Substitutions in a minibinder against a Bacillota protein adenylyltransferase

The site on this Bacillota protein adenylyltransferase posed a problem of mixed chemistry. Its largely helical surface set greasy side chains among arginines and acidic residues, beside a stretch of exposed backbone. A 63-residue minibinder had to accommodate all of these at once. Binding was never measured, and every structure and effect described here came from a structure prediction model.

Target sequence: MNDKYVYPDSDVLQNKFDVKNQDKLERLERMLTGRRLIELFKDPLEGQFDLNHLQRIHSYIFQDIYEWAGELRTVNITKGNYFALHNVMVPYFEEHVTVPLHEEKFLEGVSGKSDLAQRMAIYFDHVNAAHPFREGNGRAQREFFRTLALRHGFQLDWSKASQEEMIESSKQALAKMDPTGLEEILYRCMYRV

Starting binder sequence: MTFEEAVEKLRERAKKAGLEEQFEILKEFYKSYYFGDSLLEEFEDFLSFSDEEFEKRLRFASK

This is the structural model for those sequences.
């Protein structure tokens, strides 16, 4: 994306270390975000599962590498998928995630693994479609839903899924309004603690 | 190598350093955020660390 987030004539994201090599940035980002994710693993951020909660998660994960950590994107993302346009992303998230999740009282009436996976797949799809950040949406989203699953006594083991199958299932949900692939992945990854 | 092979190599390395419990905690952390194919890459990188760096990472994860 040729935008204000990258260095001139480059696809490399501007960052706090002025690293302009993509491979070096990826390694640095993994190291710095990994430290913050370990902290969240031990002590999740509490919140109301609204956009602000997701922003606080993103800010926490990326605070050491990007000045824009936790900030909503101000550009559209057109590569590979039809994510929400940035000017309507906030109302989209409110309408399809925040309000319905609150109305279901954060899924408190859902008691079984199968039912939880089904319900979470719907919200997982909508958060992905909103795609609120310039980068780092995946990790922020996985922490968001890890926190939700924990409320129900479940953990998520993503090592049981591949990135390729997650991408394909997400495309199916976006393109065909069919989250059954995501549901199957969530069911397979979910386990009671 | 397979993910399981990488796990066993890392477990044995951690065991030799007296940090096996810390490795199990770190393994659970990685499974909570990373897909299997990406996780193998992370573990291969982890195997490449010096003993000093390897042990620092394990101790941080267990705090």
């Amino acid at each position: 994306m040729n935008d204000k987030y990258v260095y001139p004539d480059s696809d490399v994201l501007q960052n706090k270390f002025d690293v302009k090599n993509q491979d070096k940035l990826e390694r640095l980002e993994r190291m710095l975000t990994g430290r913050r994710l370990i902290e969240l693993f031990k002590d999740p951020l509490e919140g109301q599962f609204d956009l602000n909660h997701l922003q606080r998660i993103h800010s926490y994960i990326f605070q050491d590498i990007y000045e824009w950590a936790g900030e909503l994107r101000t550009v559209n993302i057109t590569k590979g998928n039809y994510f929400a346009l940035h000017n309507v992303m906030v109302p989209y998230f409110e309408e399809h995630v925040t309000v319905p999740l609150h109305e279901e009282k954060f899924l408190e009436g859902v008691s079984g693994k199968s039912d939880l996976a089904q319900r979470m797949a719907i919200y997982f799809d909508h958060v992905n479609a909103a795609h609120p950040f310039r980068e780092g949406n995946g990790r922020a989203q996985r922490e968001f839903f890890r926190t939700l699953a924990l409320r129900h006594g479940f953990q998520l083991d993503w090592s049981k899924a591949s990135q390729e199958e997650m991408i394909e299932s997400s495309k199916q949900a976006l393109a065909k309004m069919d989250p059954t692939g995501l549901e199957e992945i969530l069911y397979r990854c979910m386990y009671r603690v | 190598m397979t993910f399981e092979e990488a796990v066993e190599k890392l477990r044995e390395r951690a065991k030799k350093a007296g940090l096996e419990e810390q490795f199990e905690i770190l393994k659970e952390f990685y499974k909570s955020y990373y897909f299997g194919d990406s996780l193998l890459e992370e573990f291969e990188d982890f195997l490449s660390f010096s003993d000093e760096e390897f042990e620092k990472r394990l101790r941080f994860a267990s705090k």

Each mutant was made from the best design so far and compared with it. All substitutions were in the binder.

Per the model, F35I probably did not alter affinity for the target. From its loop, the binder's F35 had touched target R142, W158, A161, S162, Q163 and M166. Isoleucine lost W158 and A161 but kept the rest, suggesting that a smaller hydrophobic group could serve here. The starting design was kept.

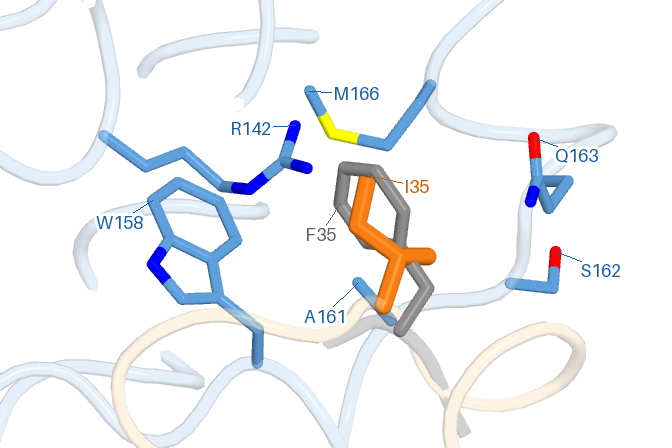
F35I beside target R142, W158, Q163 and M166, with the old side chain gray, the new one orange and target residues blue. Only one of the repeated predictions is pictured each time, with dashes for its possible hydrogen bonds; the text follows the consensus of the predictions, so the two can differ.

Taken alone, the Y30F mutant was expected to bind about as tightly as the best design so far. Neither ring at this position in the second helix made lasting contact with the target, so the hydroxyl apparently contributed little. Tyrosine stayed.

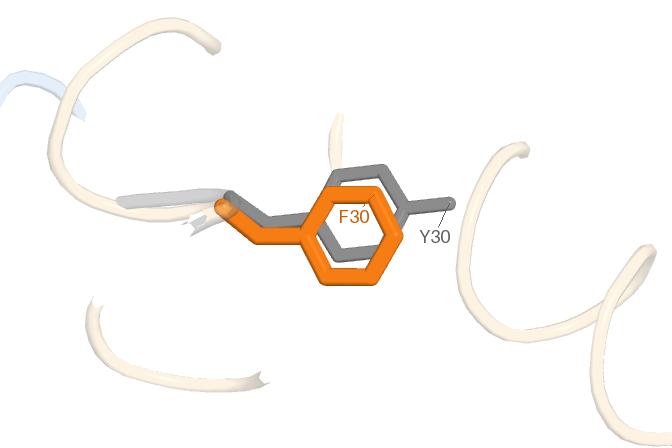
Y30F, with no target residue close enough to be drawn.

The predicted effect of F35Q with R57F was much weaker binding. The pair removed the well-connected loop phenylalanine and a fourth-helix arginine that had only grazed target M31 and I38. The model could not place this mutant reliably, so its contacts offered no explanation, and both substitutions were dropped.

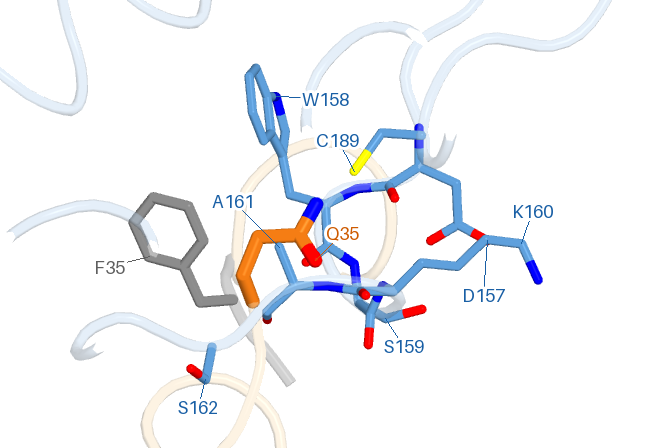
F35Q near target W158, A161 and S162, with the mutant laid onto the earlier design's pose.

According to the model, F29E probably lowered affinity sharply. The binder's F29, in the second helix, had rested against target L37, I38 and F41, whereas glutamate reached only F41. A carboxylate is costly to bury against hydrophobic residues, which plausibly explained the loss. It was discarded.

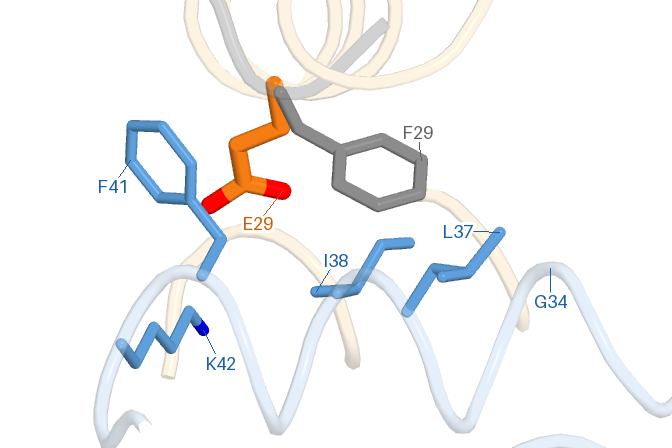
F29E beside target L37, I38 and F41.

On its own, F35Q was predicted to bind less tightly than the best design so far. Glutamine kept target Q163 and M166 but lost R142, W158, A161 and S162. Since isoleucine had been tolerated, polarity seemed a likelier cause than loss of the ring. The penalty was milder than in the double mutant, implying that R57F had added to it. F35 was retained.

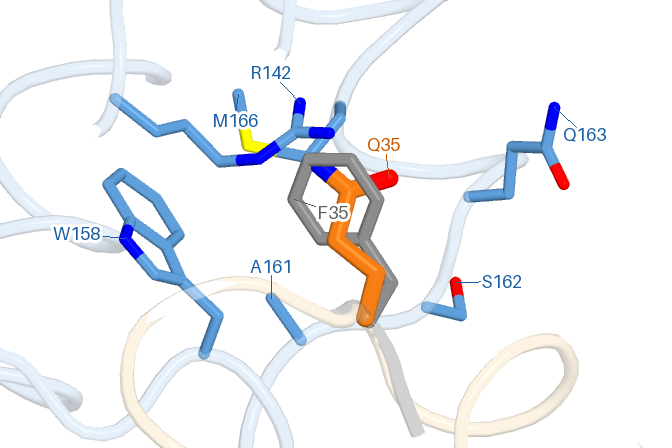
F35Q among target R142, W158, A161, S162, Q163 and M166.

The computed effect of G36R was stronger binding. At the start of the third helix, arginine preserved glycine's backbone hydrogen bond with target A161 and added contact with target S159. That extra surface may have outweighed the loss of the bond between binder Y34 and target S159 and of the contact between binder D37 and target S162. This mutant became the best design so far.

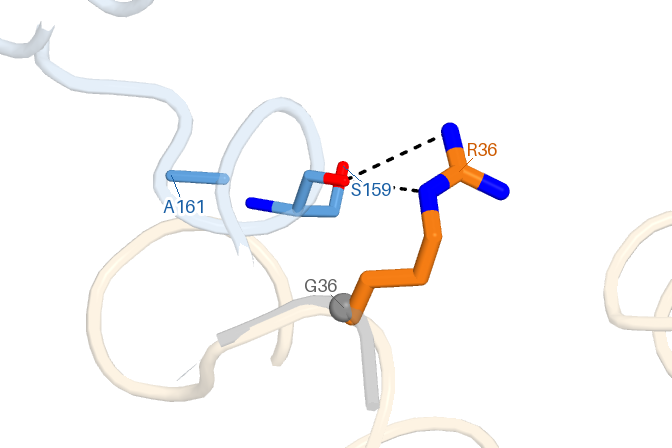
G36R beside target S159 and A161.

In the model, K56E left affinity essentially unchanged. The fourth-helix lysine had no consistent partner, while glutamate formed a salt bridge with target R35. Exposed ion pairs often gain little over their interactions with water, which may have applied here. The substitution was not adopted at this step.

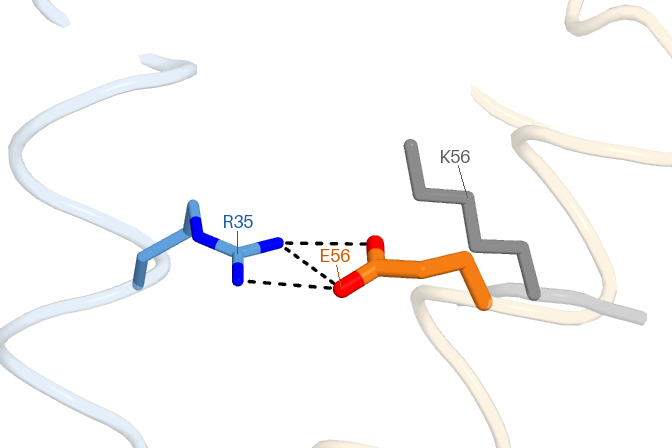
K56E beside target R35.

The mutant carrying L39S and K63Y was expected to bind about as well as the best design so far. Serine gave up the third-helix leucine's marginal contact with target S159, and the terminal tyrosine hydrogen-bonded through its backbone to target K42, which lysine had only brushed. Binder K31 lost its salt bridge with target D157 but gained contact with target Y191. These small shifts may have cancelled, and neither substitution was kept.

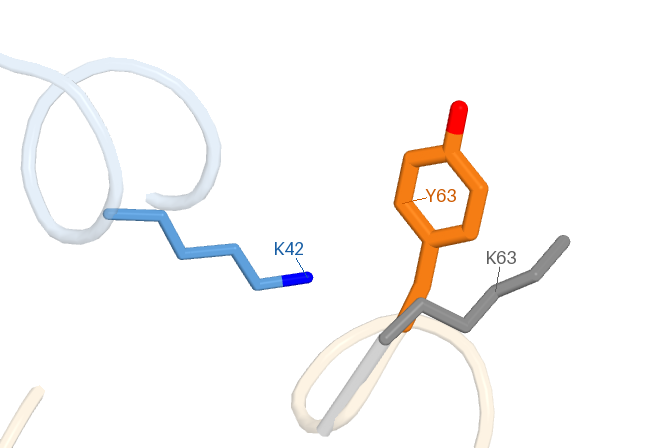
K63Y beside target K42.

The predicted effect of D37H was weaker binding. The binder's D37, early in the third helix, had hydrogen-bonded to the backbone of target Q163, and histidine found no stable partner. Binder E41 also lost a salt bridge with target R30. A short carboxylate appeared better suited to that backbone than a bulkier ring, and D37 stayed.

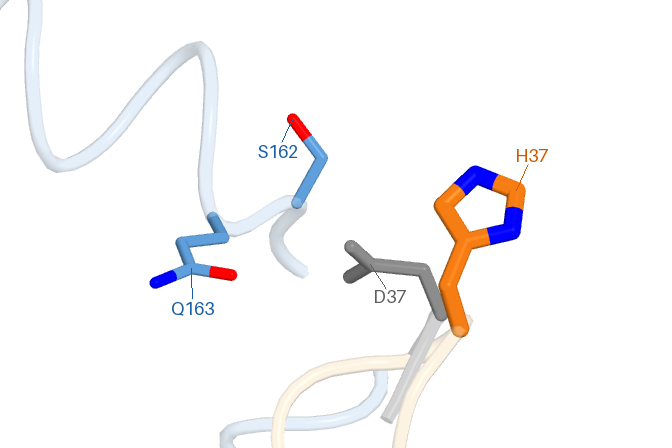
D37H beside target S162 and Q163.

Per the model, F29I probably raised affinity. Isoleucine kept target I38 and F41 but gave up L37. Meanwhile, binder Y30 reached target I38, and binder Y33 gained hydrogen bonds to the backbone of target L37 and F41. The compact hydrophobic side chain may have let the second helix seat better, despite the loss of salt bridges to target D157 and R30. F29I was carried forward with G36R.

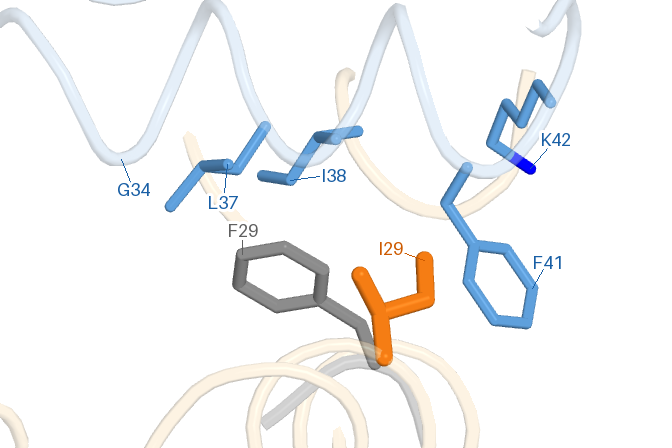
F29I beside target L37, I38 and F41.

The mutant combining Y30Q and R57V was predicted to bind less tightly than the best design so far. By now binder Y30 lay against target I38, while binder R57 hydrogen-bonded to the backbone of target M31 and touched target R35 despite their like charges. Neither replacement held any contact. Either loss could have been responsible, and both original residues were retained.

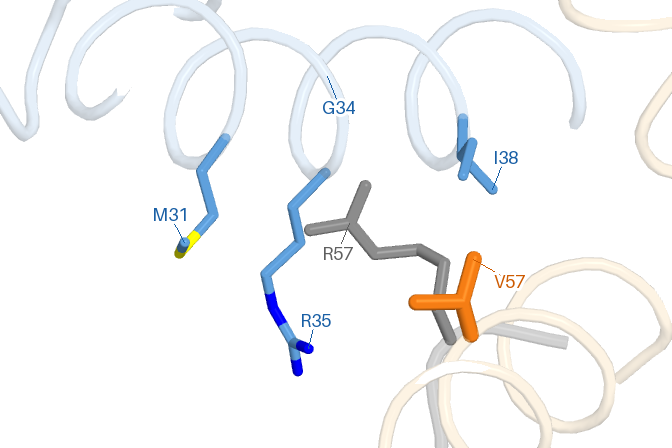
R57V near target M31, R35 and I38.

The expected effect of D45H with F60W was weaker binding. In the third helix, histidine still touched target R27 and R30 but lacked aspartate's salt bridges to them. In the fourth, tryptophan kept target I38 and E39, lost R35 and gained a backbone hydrogen bond to K42. Poorer charge pairing was a plausible cause, although the larger ring could not be excluded. The pair was rejected.

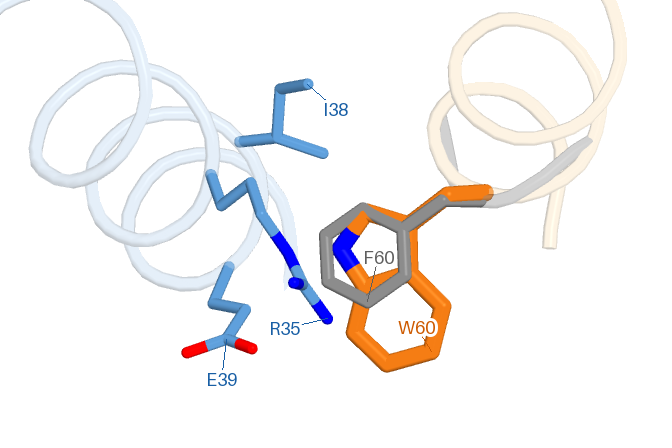
F60W beside target R35, I38 and E39.

According to the model, Y34D probably reduced affinity greatly. This loop tyrosine had leaned on target L37 and shared a backbone hydrogen bond with target S159. No dependable arrangement of the complex emerged for the mutant, so the cause remained uncertain, but a short, charged side chain would cover leucine poorly. Y34 stayed.

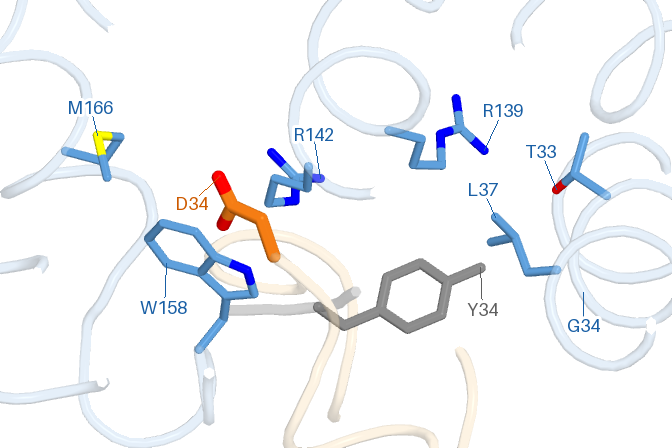
Y34D near target L37, R139 and R142, with the mutant laid onto the earlier design's pose.

Taken alone, the Y33Q mutant was expected to bind less tightly than the best design so far. At the end of the second helix, Y33 had lain against target L37, F41, E143 and R146, hydrogen-bonding to the backbone of the first two and to the latter two. Glutamine kept the L37 contact, the E143 bond and a bond from its own backbone to target R142, but lost the others. The site seemed to need both the ring and the reach of its hydroxyl, and tyrosine was kept.

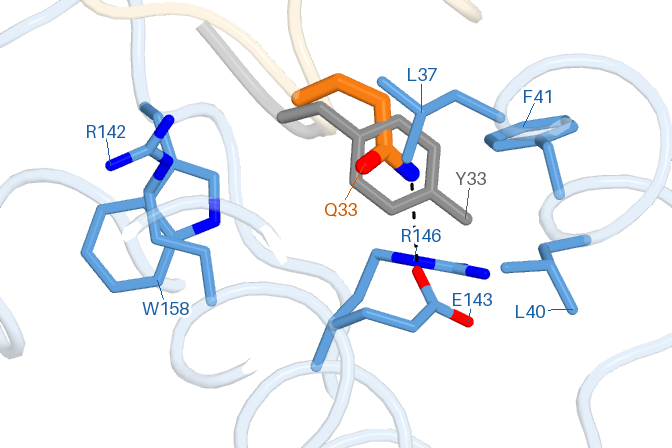
Y33Q among target L37, F41, R142, E143 and R146.

The predicted effect of F35I with K56E was stronger binding. Isoleucine touched only target W158 and Q163, and glutamate again paired with target R35. Binder Y30 gained target G34, binder Y34 gained target R139, and binder R36 hydrogen-bonded to the backbone of target S159, although binder S32 lost a bond to target W158. Each substitution had been neutral in an earlier design, so the gain may have depended on their combination or on the substitutions adopted since. Both were carried forward.

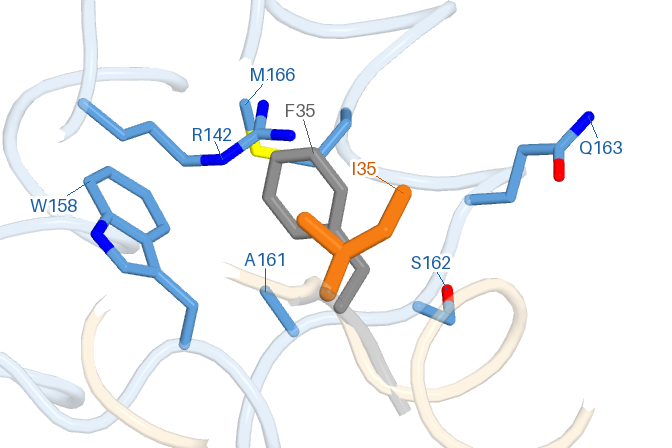
F35I among target R142, W158, Q163 and M166.

Per the model, I29L with L39E probably lowered affinity severely. The binder's I29 had sat against target I38 and F41, and its L39 had only skirted target S159. The mutant could not be positioned with confidence, leaving it unclear whether leucine's different branching or the new charge mattered more. Neither was kept.

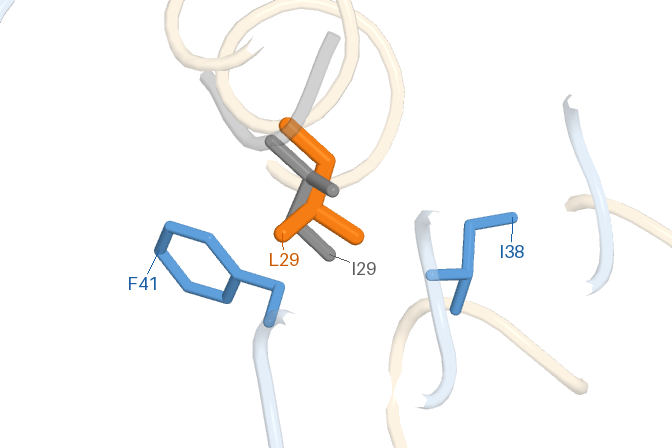
I29L beside target I38 and F41, with the mutant laid onto the earlier design's pose.

The best design overall carried F29I, F35I, G36R and K56E. It had a confidently modelled interface and was predicted to bind far better than the start.

Final binder sequence: MTFEEAVEKLRERAKKAGLEEQFEILKEIYKSYYIRDSLLEEFEDFLSFSDEEFEERLRFASK

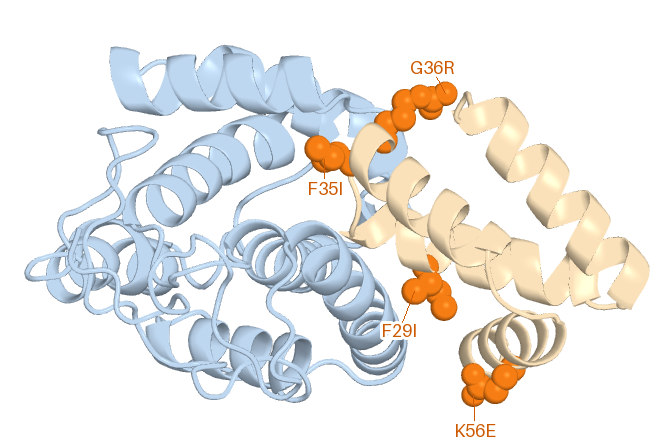
The final complex, with the target pale blue, the binder pale orange and side chains that differ from the start as orange spheres.

The predictions favored a hydrophobic side chain at binder position 29, best of all isoleucine, against target I38 and F41, and another at position 35 near target W158 and Q163. They favored tyrosine at 33, spanning target L37, F41, E143 and R146, and tyrosine at 34 over target L37. Along the target's exposed backbone, they preferred arginine at 36 by S159 and aspartate at 37 by Q163. Support from paired substitutions alone was less certain: acids at 45 and 56 facing target R27, R30 and R35, with binder Y30, R57 and F60 retained. The changes to avoid were acids at 29 or 34, glutamine at 33 or 35, histidine at 37, and I29L combined with L39E.